A phenylalanine sits on a helix of the SMI1-KNR4 cell-wall protein from Agreia pratensis, with a leucine beside it and a tyrosine one turn along. Together with a nearby threonine-rich loop, this helix offers both oily surface and hydrogen-bonding groups to our binder, an antibody Fv. Every structure and outcome here is computed, so whatever is said about binding is a prediction.

The target: MTYSDLAALLRGLPDAEFGSGASEDDISQAEGLIGPLVGEYRSFLEEFGWANIRHLEIFGLGDGTTTANDLVKTTLFERSYGRIPHLVPVENIGTGDLCCVRQVPGTLYDSPVILSPLDSGEADYIEDREGFAHWLIERVKNII

The starting antibody: VH: EVKLEESGGGLVQPGGSMKLSCAASGFDFDLLQLDWVRQSPEKGLEWVAEIILGPNGVAIHYAESVKGRFTVSRDDSKSSVYLQMNSLRAEDTGIYYCSGLFFQYWGQGTLVTVSA VL: QVVLTQSPGIMSASPGEKVTITCSASSSIFALYWFQQKPGTSPKLWIYSTSNLASGVPARFRGSGSGTSYSLTISRMEAEDAATYYCQQFSRNDYTFGGGTKLEIK

Co-folded model of the target and the binder:
Amino acid sequence: MTYSDLAALLRGLPDAEFGSGASEDDISQAEGLIGPLVGEYRSFLEEFGWANIRHLEIFGLGDGTTTANDLVKTTLFERSYGRIPHLVPVENIGTGDLCCVRQVPGTLYDSPVILSPLDSGEADYIEDREGFAHWLIERVKNII
Amino acid sequence: EVKLEESGGGLVQPGGSMKLSCAASGFDFDLLQLDWVRQSPEKGLEWVAEIILGPNGVAIHYAESVKGRFTVSRDDSKSSVYLQMNSLRAEDTGIYYCSGLFFQYWGQGTLVTVSA
Amino acid sequence: QVVLTQSPGIMSASPGEKVTITCSASSSIFALYWFQQKPGTSPKLWIYSTSNLASGVPARFRGSGSGTSYSLTISRMEAEDAATYYCQQFSRNDYTFGGGTKLEIK
């Protein structure tokens, strides 16, 4: 339901750029390197891969990833500096703070989107309780 | 303390082979991310190869200039990463560094000279 | 492939001077990295993700930039800052370095 609303919104954006969607092999390889990718963010990776919506860059997988929006390297880079254990960044908000989904062991469902401030390795507060799709819909509406 | 030490450099003829070693300590080797980078006066710093170890997977990438000639491998029992260099060319001459955790740590380098 | 062009190639600065080194990318990048190298030593990570100082880097250093235009600034030059500085970007399968800027003390 909420993911379907996101997908419809994204497809209707005239100036947005997307990938062609990540394959099951792309996602499986990424999971081998960074851990589980589940829920609405996984659905986004499968359908779109990544997104550029004006200045908004959503990290992802698949053909056409750029220097800074590759999900695997961004996640591993941030972890190597001790910044976000068990968080998978989905967007950098331009100050070095990251919007992330949390990898929760044993769950098949989305975590809420969490803001991870630059100066905190584990600082988190819930950016959006309803999850990735609702969060991204609101992000897109706020930049139109 | 994280440490990286390269070894195995030396003089080799064009078309020859050489194997470099990078001994790593202070890392959790199961989570190792490591690059090989070389430096020469003509080309400056040049990325060569990368190995990424995850909990359930491995990824290895090569620069286009070395693809097909160089191979990265590892030996977890020795906490070491290797660079097998085959079909060496004069332009492969340089100081070879291993660098870990996205370039946070660097070894001291080992010199490779490819000359007739 | 992204090409990084550093400017200037060589410069000198007196103690206390402000120093600015630039790095231009051939296409837009998200973040830039800076390395310091002194003769006879390996490079050291100096600034990561455009503006974050690596551990042990003096506070007089600052990184900035976005898109295709990036800089490293030293607010007050000190003798120990004499070195060659390299910029770098990384992508999934393509790390590229700039040609370097040699900074000398007067």
């Amino acid at each position: 339901m909420t993911y379907s609303d996101l997908a419809a919104l994204l497809r209707g954006l005239p100036d947005a750029e997307f990938g062609s969607g990540a394959s099951e092999d792309d996602i499986s390889q990424a999971e081998g390197l960074i851990g589980p990718l589940v829920g609405e963010y996984r659905s986004f990776l499968e359908e779109f891969g990544w997104a550029n919506i004006r200045h908004l860059e959503i990290f992802g997988l698949g053909d056409g990833t750029t220097t800074a929006n590759d999900l695997v390297k961004t996640t591993l880079f941030e972890r190597s500096y001790g910044r976000i254990p068990h968080l998978v960044p989905v967007e950098n908000i331009g100050t070095g703070d990251l919007c992330c989904v949390r990898q929760v062991p044993g769950t098949l469902y989305d975590s809420p989107v969490i803001l991870s401030p630059l100066d905190s390795g584990e600082a988190d507060y819930i950016e959006d309780r309803e999850g990735f799709a609702h969060w991204l819909i609101e992000r897109v509406k706020n930049i139109i | 303390e994280v440490k990286l030490e390269e070894s195995g450099g030396g003089l080799v003829q064009p078309g020859g082979s050489m194997k470099l070693s990078c001994a790593a300590s202070g890392f959790d080797f199961d989570l190792l991310q490591l690059d090989w980078v070389r430096q020469s006066p003509e080309k400056g710093l040049e990325w060569v190869a990368e190995i990424i170890l995850g909990p359930n997977g491995v990824a290895i990438h090569y620069a286009e200039s070395v693809k097909g000639r160089f191979t990265v491998s590892r030996d977890d029992s020795k906490s070491s990463v290797y660079l097998q260099m085959n079909s060496l060319r004069a332009e492969d001459t340089g100081i070879y560094y291993c660098s870990g955790l996205f370039f946070q740590y660097w070894g001291q380098g080992t010199l490779v000279t490819v000359s007739a | 492939q992204v090409v990084l062009t550093q400017s200037p190639g060589i410069m000198s600065a007196s103690p206390g001077e402000k120093v600015t080194i630039t790095c231009s990318a051939s296409s837009s990048i998200f973040a830039l990295y800076w390395f310091q190298q002194k003769p006879g030593t390996s490079p050291k990570l100096w600034i990561y993700s455009t503006s974050n100082l690596a551990s042990g880097v003096p506070a007089r250093f600052r990184g900035s930039g976005s898109g295709t235009s990036y800089s490293l600034t030293i607010s007050r030059m000190e003798a120990e800052d004499a070195a060659t500085y390299y910029c770098q970007q990384f992508s999934r399968n393509d790390y590229t370095f700039g040609g370097g800027t040699k900074l000398e003390i007067k």

Heavy- and light-chain residues carry the prefixes H: and L: and are numbered sequentially along each chain. Target residues have no prefix. Each design is built on and compared with the reference, the best design so far.

## Design 1: methionine in CDR-L3

L:p.Phe90Met ranks higher than the start and becomes the reference. The starting antibody has no reliably predicted placement, so there are no old contacts to compare. The new methionine rests against Phe77, the helix's phenylalanine. A flexible, unbranched side chain may fit against that ring more easily than a second rigid ring does.

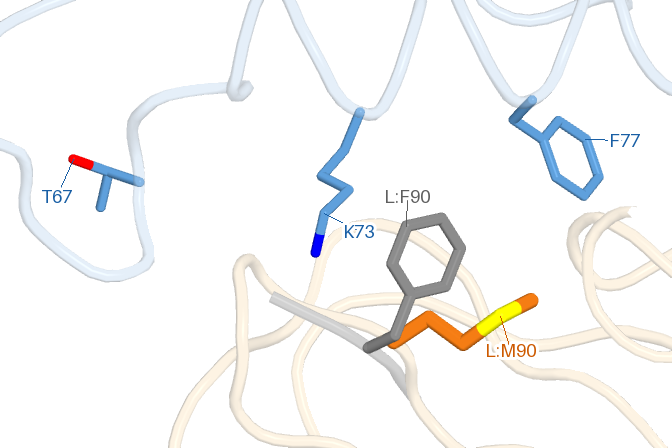
L:p.Phe90Met near Thr67, Lys73 and Phe77, with the old side chain gray, the new one orange and target residues blue. Dashes in these pictures mark polar contacts in a single prediction; the text follows the consensus of the predictions, so the two can differ.

## Design 2: two aromatic rings

H:p.Phe102Ser + L:p.Tyr48Ala is far less likely to bind, by the model, and is dropped. In the reference, H:Phe102 of CDR-H3 lies against Lys73, Leu76 and Phe77, while the framework residue L:Tyr48 covers Phe77 and Tyr81. With both rings gone, the antibody can no longer be placed with confidence. Lost hydrophobic contact is the probable cause, though the share of each mutation is unknown.

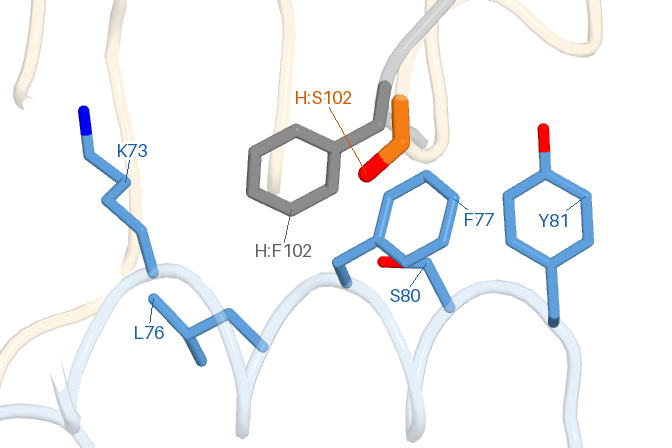
H:p.Phe102Ser laid onto the reference's pose, with Lys73, Leu76, Phe77, Ser80 and Tyr81.

## Design 3: moving a positive charge

L:p.Phe30Lys + L:p.Arg92Tyr ranks far higher, and both mutations carry forward. In CDR-L1, L:Phe30 only leans on Ala68, whereas lysine keeps that contact and adds a salt bridge to Glu57.

In CDR-L3, L:Arg92 gives up a salt bridge to Asp70. The tyrosine instead sits against Thr66 and hydrogen-bonds to Thr67 through its backbone, and L:Ser91 gains a backbone-to-backbone bond with Thr67. The new charge pair and the closer fit to the threonine loop could both contribute.

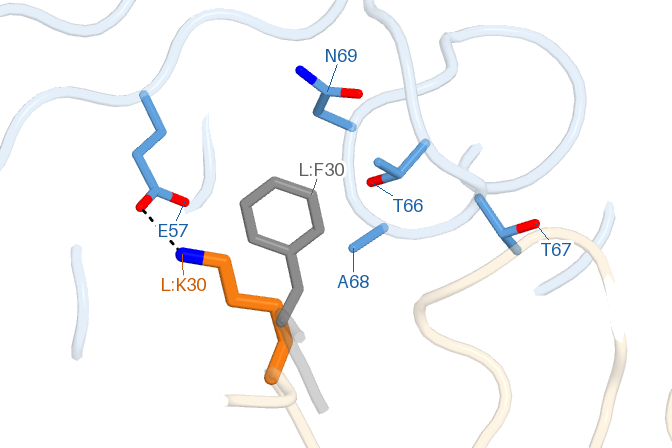
L:p.Phe30Lys beside Glu57 and the loop from Thr66 to Asn69.

## Design 4: a methyl group in CDR-H2

H:p.Gly57Ala is expected to help and joins the reference. Glycine already makes a backbone-to-backbone hydrogen bond with Gly32. Alanine preserves it and adds packing against Gly32 and Leu33, plausibly filling a small gap while stiffening the loop. Elsewhere, the backbone of H:Val58 now bonds to Gln29, and L:Tyr95 meets Thr67.

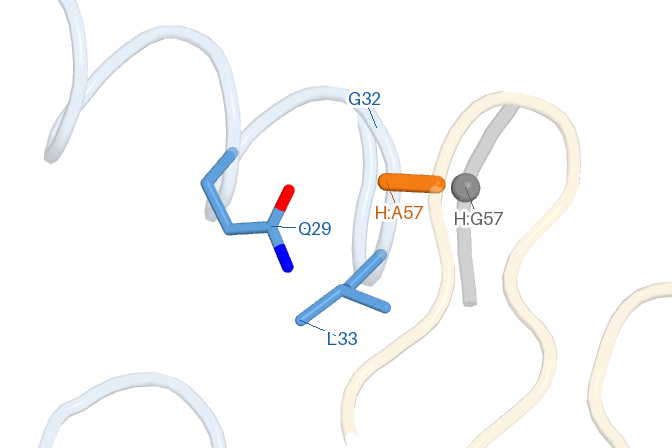
H:p.Gly57Ala with Gln29, Gly32 and Leu33.

## Design 5: isoleucine in CDR-L2

With L:p.Ser49Ile the antibody ranks lower, so the serine stays. Serine only grazes Phe77, and isoleucine packs against it properly, but L:Asn93 loses its hydrogen bond to Thr67. The branched side chain may nudge the light chain enough to cost more at the loop than it gains at the helix.

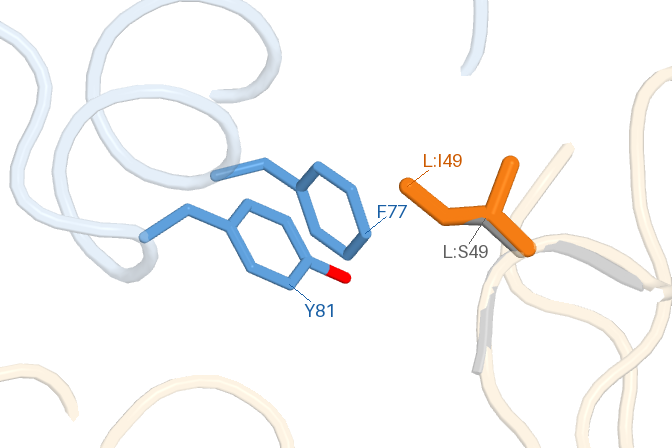
L:p.Ser49Ile next to Phe77 and Tyr81.

## Design 6: an acid and a longer amide

H:p.Leu101Asp + L:p.Asn93Gln is expected to hurt, and neither mutation is kept. Aspartate touches Ser80 as the leucine does, but brings a charge that finds no salt bridge. L:Asn93 hydrogen-bonds to Thr67, while the longer glutamine reaches Lys73 and holds Thr67 through its backbone. H:Gln104 gains a bond to Ser80, and L:Ser91 loses its backbone bond to Thr66. Either the unpaired charge or the altered grip on the loop could be responsible.

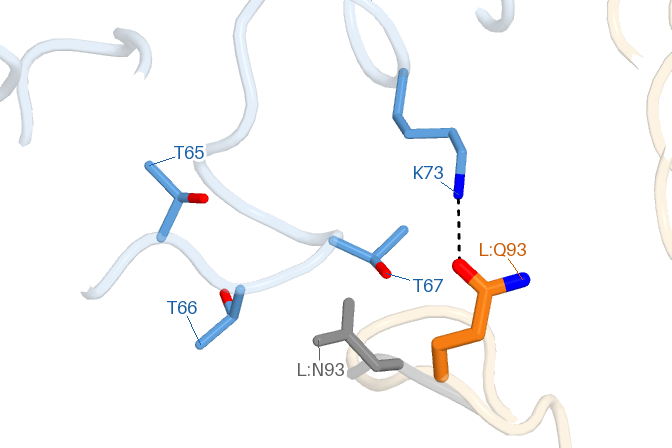
L:p.Asn93Gln with Thr65, Thr66, Thr67 and Lys73.

## Design 7: aromatics in CDR-L3

The model finds L:p.Met90Phe + L:p.Asn93Tyr less likely to bind, leaving the reference unchanged. L:Met90 only brushes Thr67, Ala68 and Phe77 in this reference, while phenylalanine packs on Phe77 and makes a backbone bond to Thr67. Tyrosine trades the asparagine's hydrogen bond to Thr67 for packing there and a bond to Lys73.

These look like gains, as do new bonds from H:Gln104 to Ser80 and L:Ser91 to Thr67. However, L:Ser91 lets go of Thr66, and both H:Phe102 and L:Leu45 lose contacts with Tyr81. The added bulk may shift the whole interface.

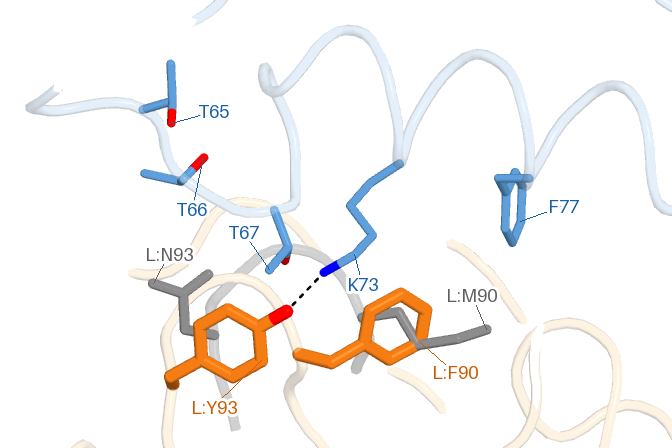
L:p.Asn93Tyr + L:p.Met90Phe with Thr65 to Thr67, Lys73 and Phe77.

## Design 8: the rim of the interface

H:p.Leu31Ser + L:p.Asn52Arg is more likely to bind, by the model, and becomes the reference. In CDR-H1, a leucine that hardly reaches Leu76 gives way to a serine with no lasting target contact. In CDR-L2, the asparagine has no stable partner, but arginine is long enough to lie against Leu118. That extra reach may explain the gain, although shedding an underused hydrophobic side chain could also matter.

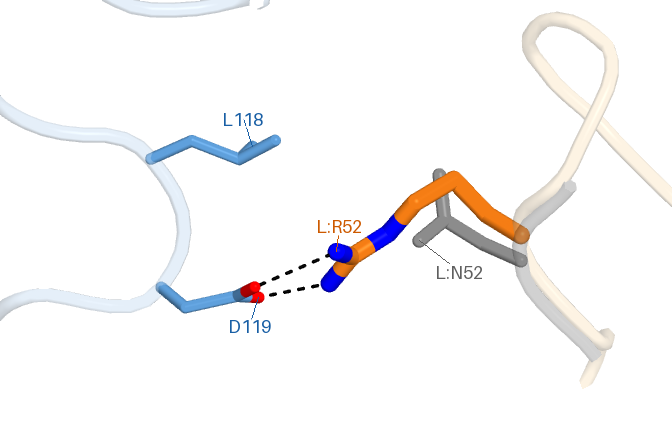
L:p.Asn52Arg near Leu118 and Asp119.

## Design 9: swapping ring and branch

H:p.Val58Phe + L:p.Tyr92Leu ranks lower and is set aside. H:Phe58 makes the same backbone bond to Gln29 as valine, with no new contact for its ring. L:Leu92 touches Thr66, Thr67 and Asp70 but lacks the tyrosine's backbone bond to Thr67, and L:Ser91 loses its bonds to Thr66, Thr67 and Ala68. New contacts from H:Phe102 to Ser80 and L:Asn93 to Lys73 apparently cannot make up for the loosened loop.

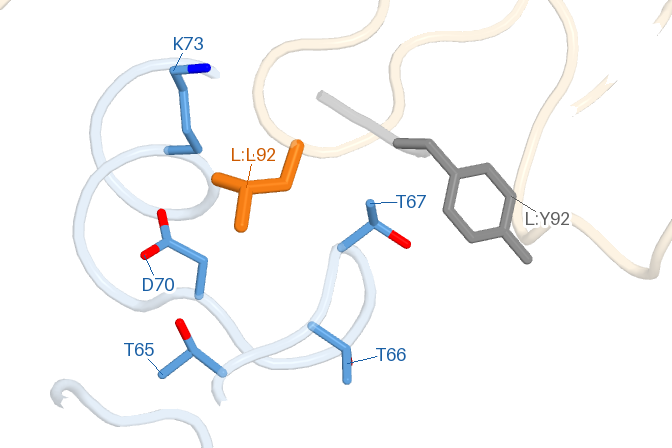
L:p.Tyr92Leu with Thr65 to Thr67, Asp70 and Lys73, the old antibody laid onto the new pose.

## Design 10: the two rings revisited

H:p.Phe102Ser + L:p.Tyr48Phe is expected to hurt badly and is discarded. This time L:48 keeps a ring, which contacts Phe77 as well as Tyr81. H:Ser102 still touches Phe77 but, unlike phenylalanine, misses Leu76.

The interface also rearranges. H:Ile52 moves from Lys73 toward Leu33, and bonds from H:Gln104 to the Ser80 backbone and L:Ser91 to Thr66 disappear. L:Arg52 finds a salt bridge with Glu78, and L:Met90 a backbone bond with Thr67. Since L:48 loses only a hydroxyl, the missing H:Phe102 ring is the likelier cause, though it is not tested alone.

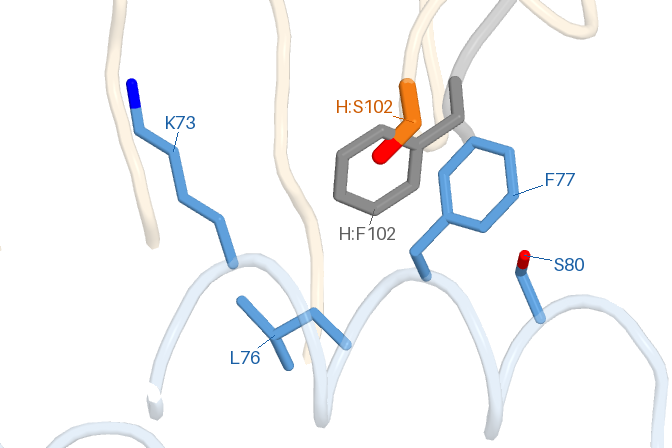
H:p.Phe102Ser facing Lys73, Leu76, Phe77 and Ser80.

## Design 11: a reversion in CDR-L1

L:p.Lys30Phe makes binding less likely, by the model, so lysine remains. Phenylalanine keeps the Ala68 contact but cannot pair with Glu57. Hydrogen bonds from L:Ser91 to Thr66, and from L:Tyr92 and L:Asn93 to Thr67, also vanish. This lone mutation shows that the lysine matters to the prediction, perhaps because its salt bridge holds CDR-L3 in register with the loop.

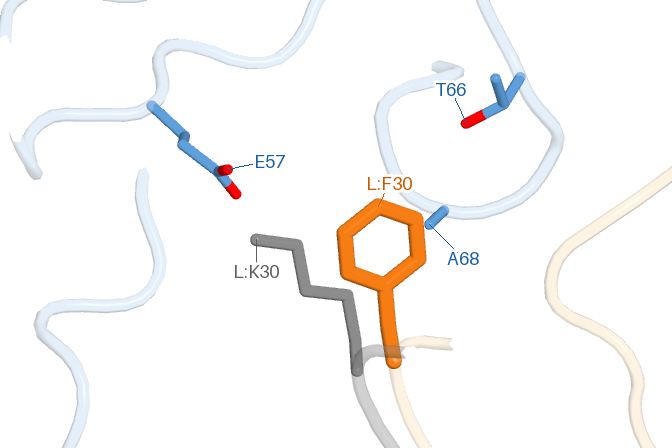
L:p.Lys30Phe with Glu57, Thr66 and Ala68.

## Design 12: aliphatic side chains in the heavy chain

H:p.Ile52Leu + H:p.Phe102Ile ranks far lower and is not carried forward. H:Ile52 of CDR-H2 rests on Lys73 and Leu76, whereas leucine contacts Leu33 instead. H:Ile102 retains Phe77 but loses Leu76, so neither position now covers that residue. H:Ala57 loses its bond to Gly32, and L:Ser91 its bonds to Thr66 and Thr67, despite new contacts from L:Lys30 to Glu57 and L:Met90 to Thr67. Shape seems to matter here as well as hydrophobicity.

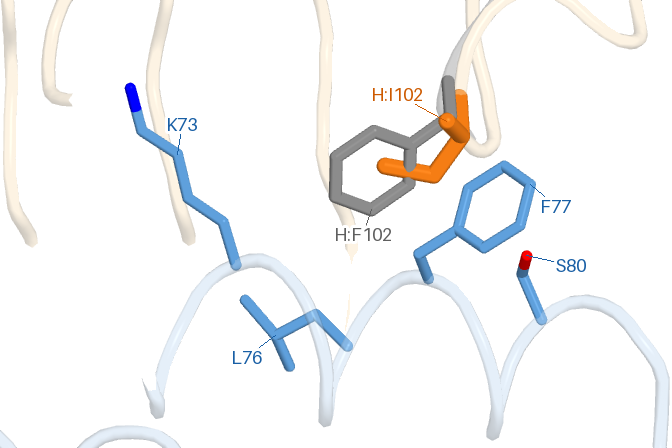
H:p.Phe102Ile beside Lys73, Leu76, Phe77 and Ser80.

## Design 13: enlarging two small residues

H:p.Ala57Asp + L:p.Ser91Met is expected to hurt, and the reference stands. Aspartate keeps the alanine's contacts with Gly32 and Leu33, though a charge may sit poorly beside leucine. Methionine merely packs on Thr66, forfeiting the serine's backbone bonds to Thr66, Thr67 and Ala68. L:Asn93 switches from Thr67 to Lys73, which H:Phe102 now also touches. The contacts point more toward the disrupted loop, but cannot separate the mutations.

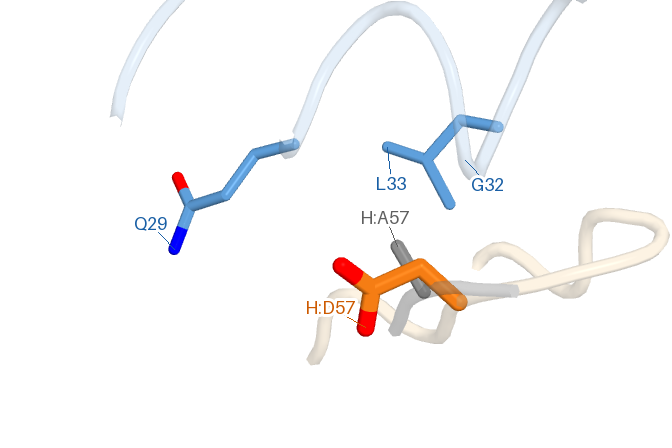
H:p.Ala57Asp with Gln29, Gly32 and Leu33.

## Design 14: leucine and tyrosine in CDR-H3

By the model, H:p.Phe102Leu + H:p.Gln104Tyr is much less likely to bind, and it is dropped. In the reference, H:Phe102 spans Leu76 and Phe77, while H:Gln104 lies on Tyr81 and hydrogen-bonds to the side chain and backbone of Ser80. The variant has no dependable predicted pose, so new contacts cannot be read. Losing the ring, the amide or both may undo the hold on this helix.

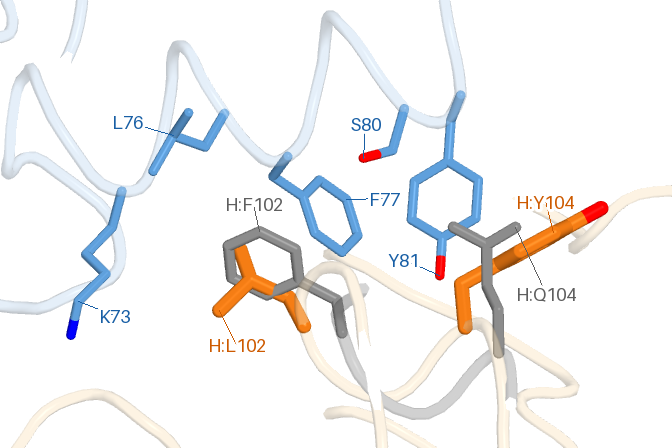
H:p.Phe102Leu + H:p.Gln104Tyr with Lys73, Leu76, Phe77, Ser80 and Tyr81.

## What the target wants

Design 8 is the best overall, ranking far above the start with a confidently predicted interface. It carries H:p.Leu31Ser + H:p.Gly57Ala + L:p.Phe30Lys + L:p.Asn52Arg + L:p.Phe90Met + L:p.Arg92Tyr.

Its sequence: VH: EVKLEESGGGLVQPGGSMKLSCAASGFDFDSLQLDWVRQSPEKGLEWVAEIILGPNAVAIHYAESVKGRFTVSRDDSKSSVYLQMNSLRAEDTGIYYCSGLFFQYWGQGTLVTVSA VL: QVVLTQSPGIMSASPGEKVTITCSASSSIKALYWFQQKPGTSPKLWIYSTSRLASGVPARFRGSGSGTSYSLTISRMEAEDAATYYCQQMSYNDYTFGGGTKLEIK

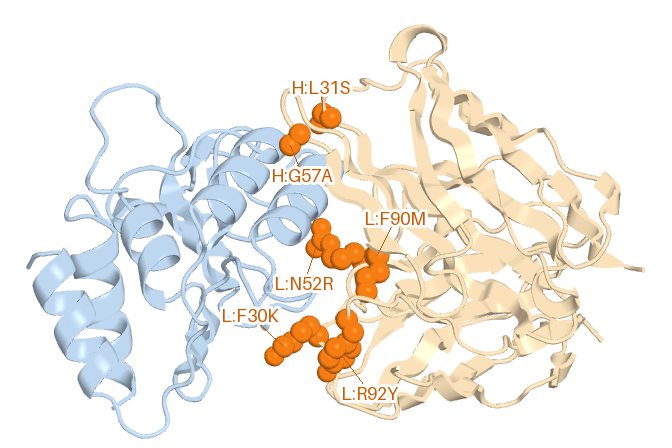
The final complex, with the target pale blue, the antibody pale orange and side chains that differ from the start as orange spheres.

On the helix, the predictions favor a phenylalanine at H:102 spanning Leu76 and Phe77. Every design that replaces it falls sharply, although each also carries a second mutation. Around it, L:Met90 and L:Tyr33 pack on Phe77, L:Tyr48 and L:Leu45 on Tyr81, and H:Ile52 on Lys73 and Leu76. H:Gln104 supplies polar partners for Ser80, and H:Glu50 pairs with Lys73.

At the threonine loop, they favor backbone hydrogen bonding, with a small serine at L:91 followed by tyrosine and asparagine. At the edges, they favor a positive charge at L:30 for Glu57, a small nonpolar alanine at H:57 against Gly32 and Leu33 and, more tentatively, arginine at L:52 reaching Leu118.

They disfavor uncovering Leu76, adding bulk at L:49 and, with less certainty, placing unpaired acids at H:57 or H:101. Extra packing repeatedly fails to improve the ranking when it comes at the expense of hydrogen bonds to Thr66 and Thr67.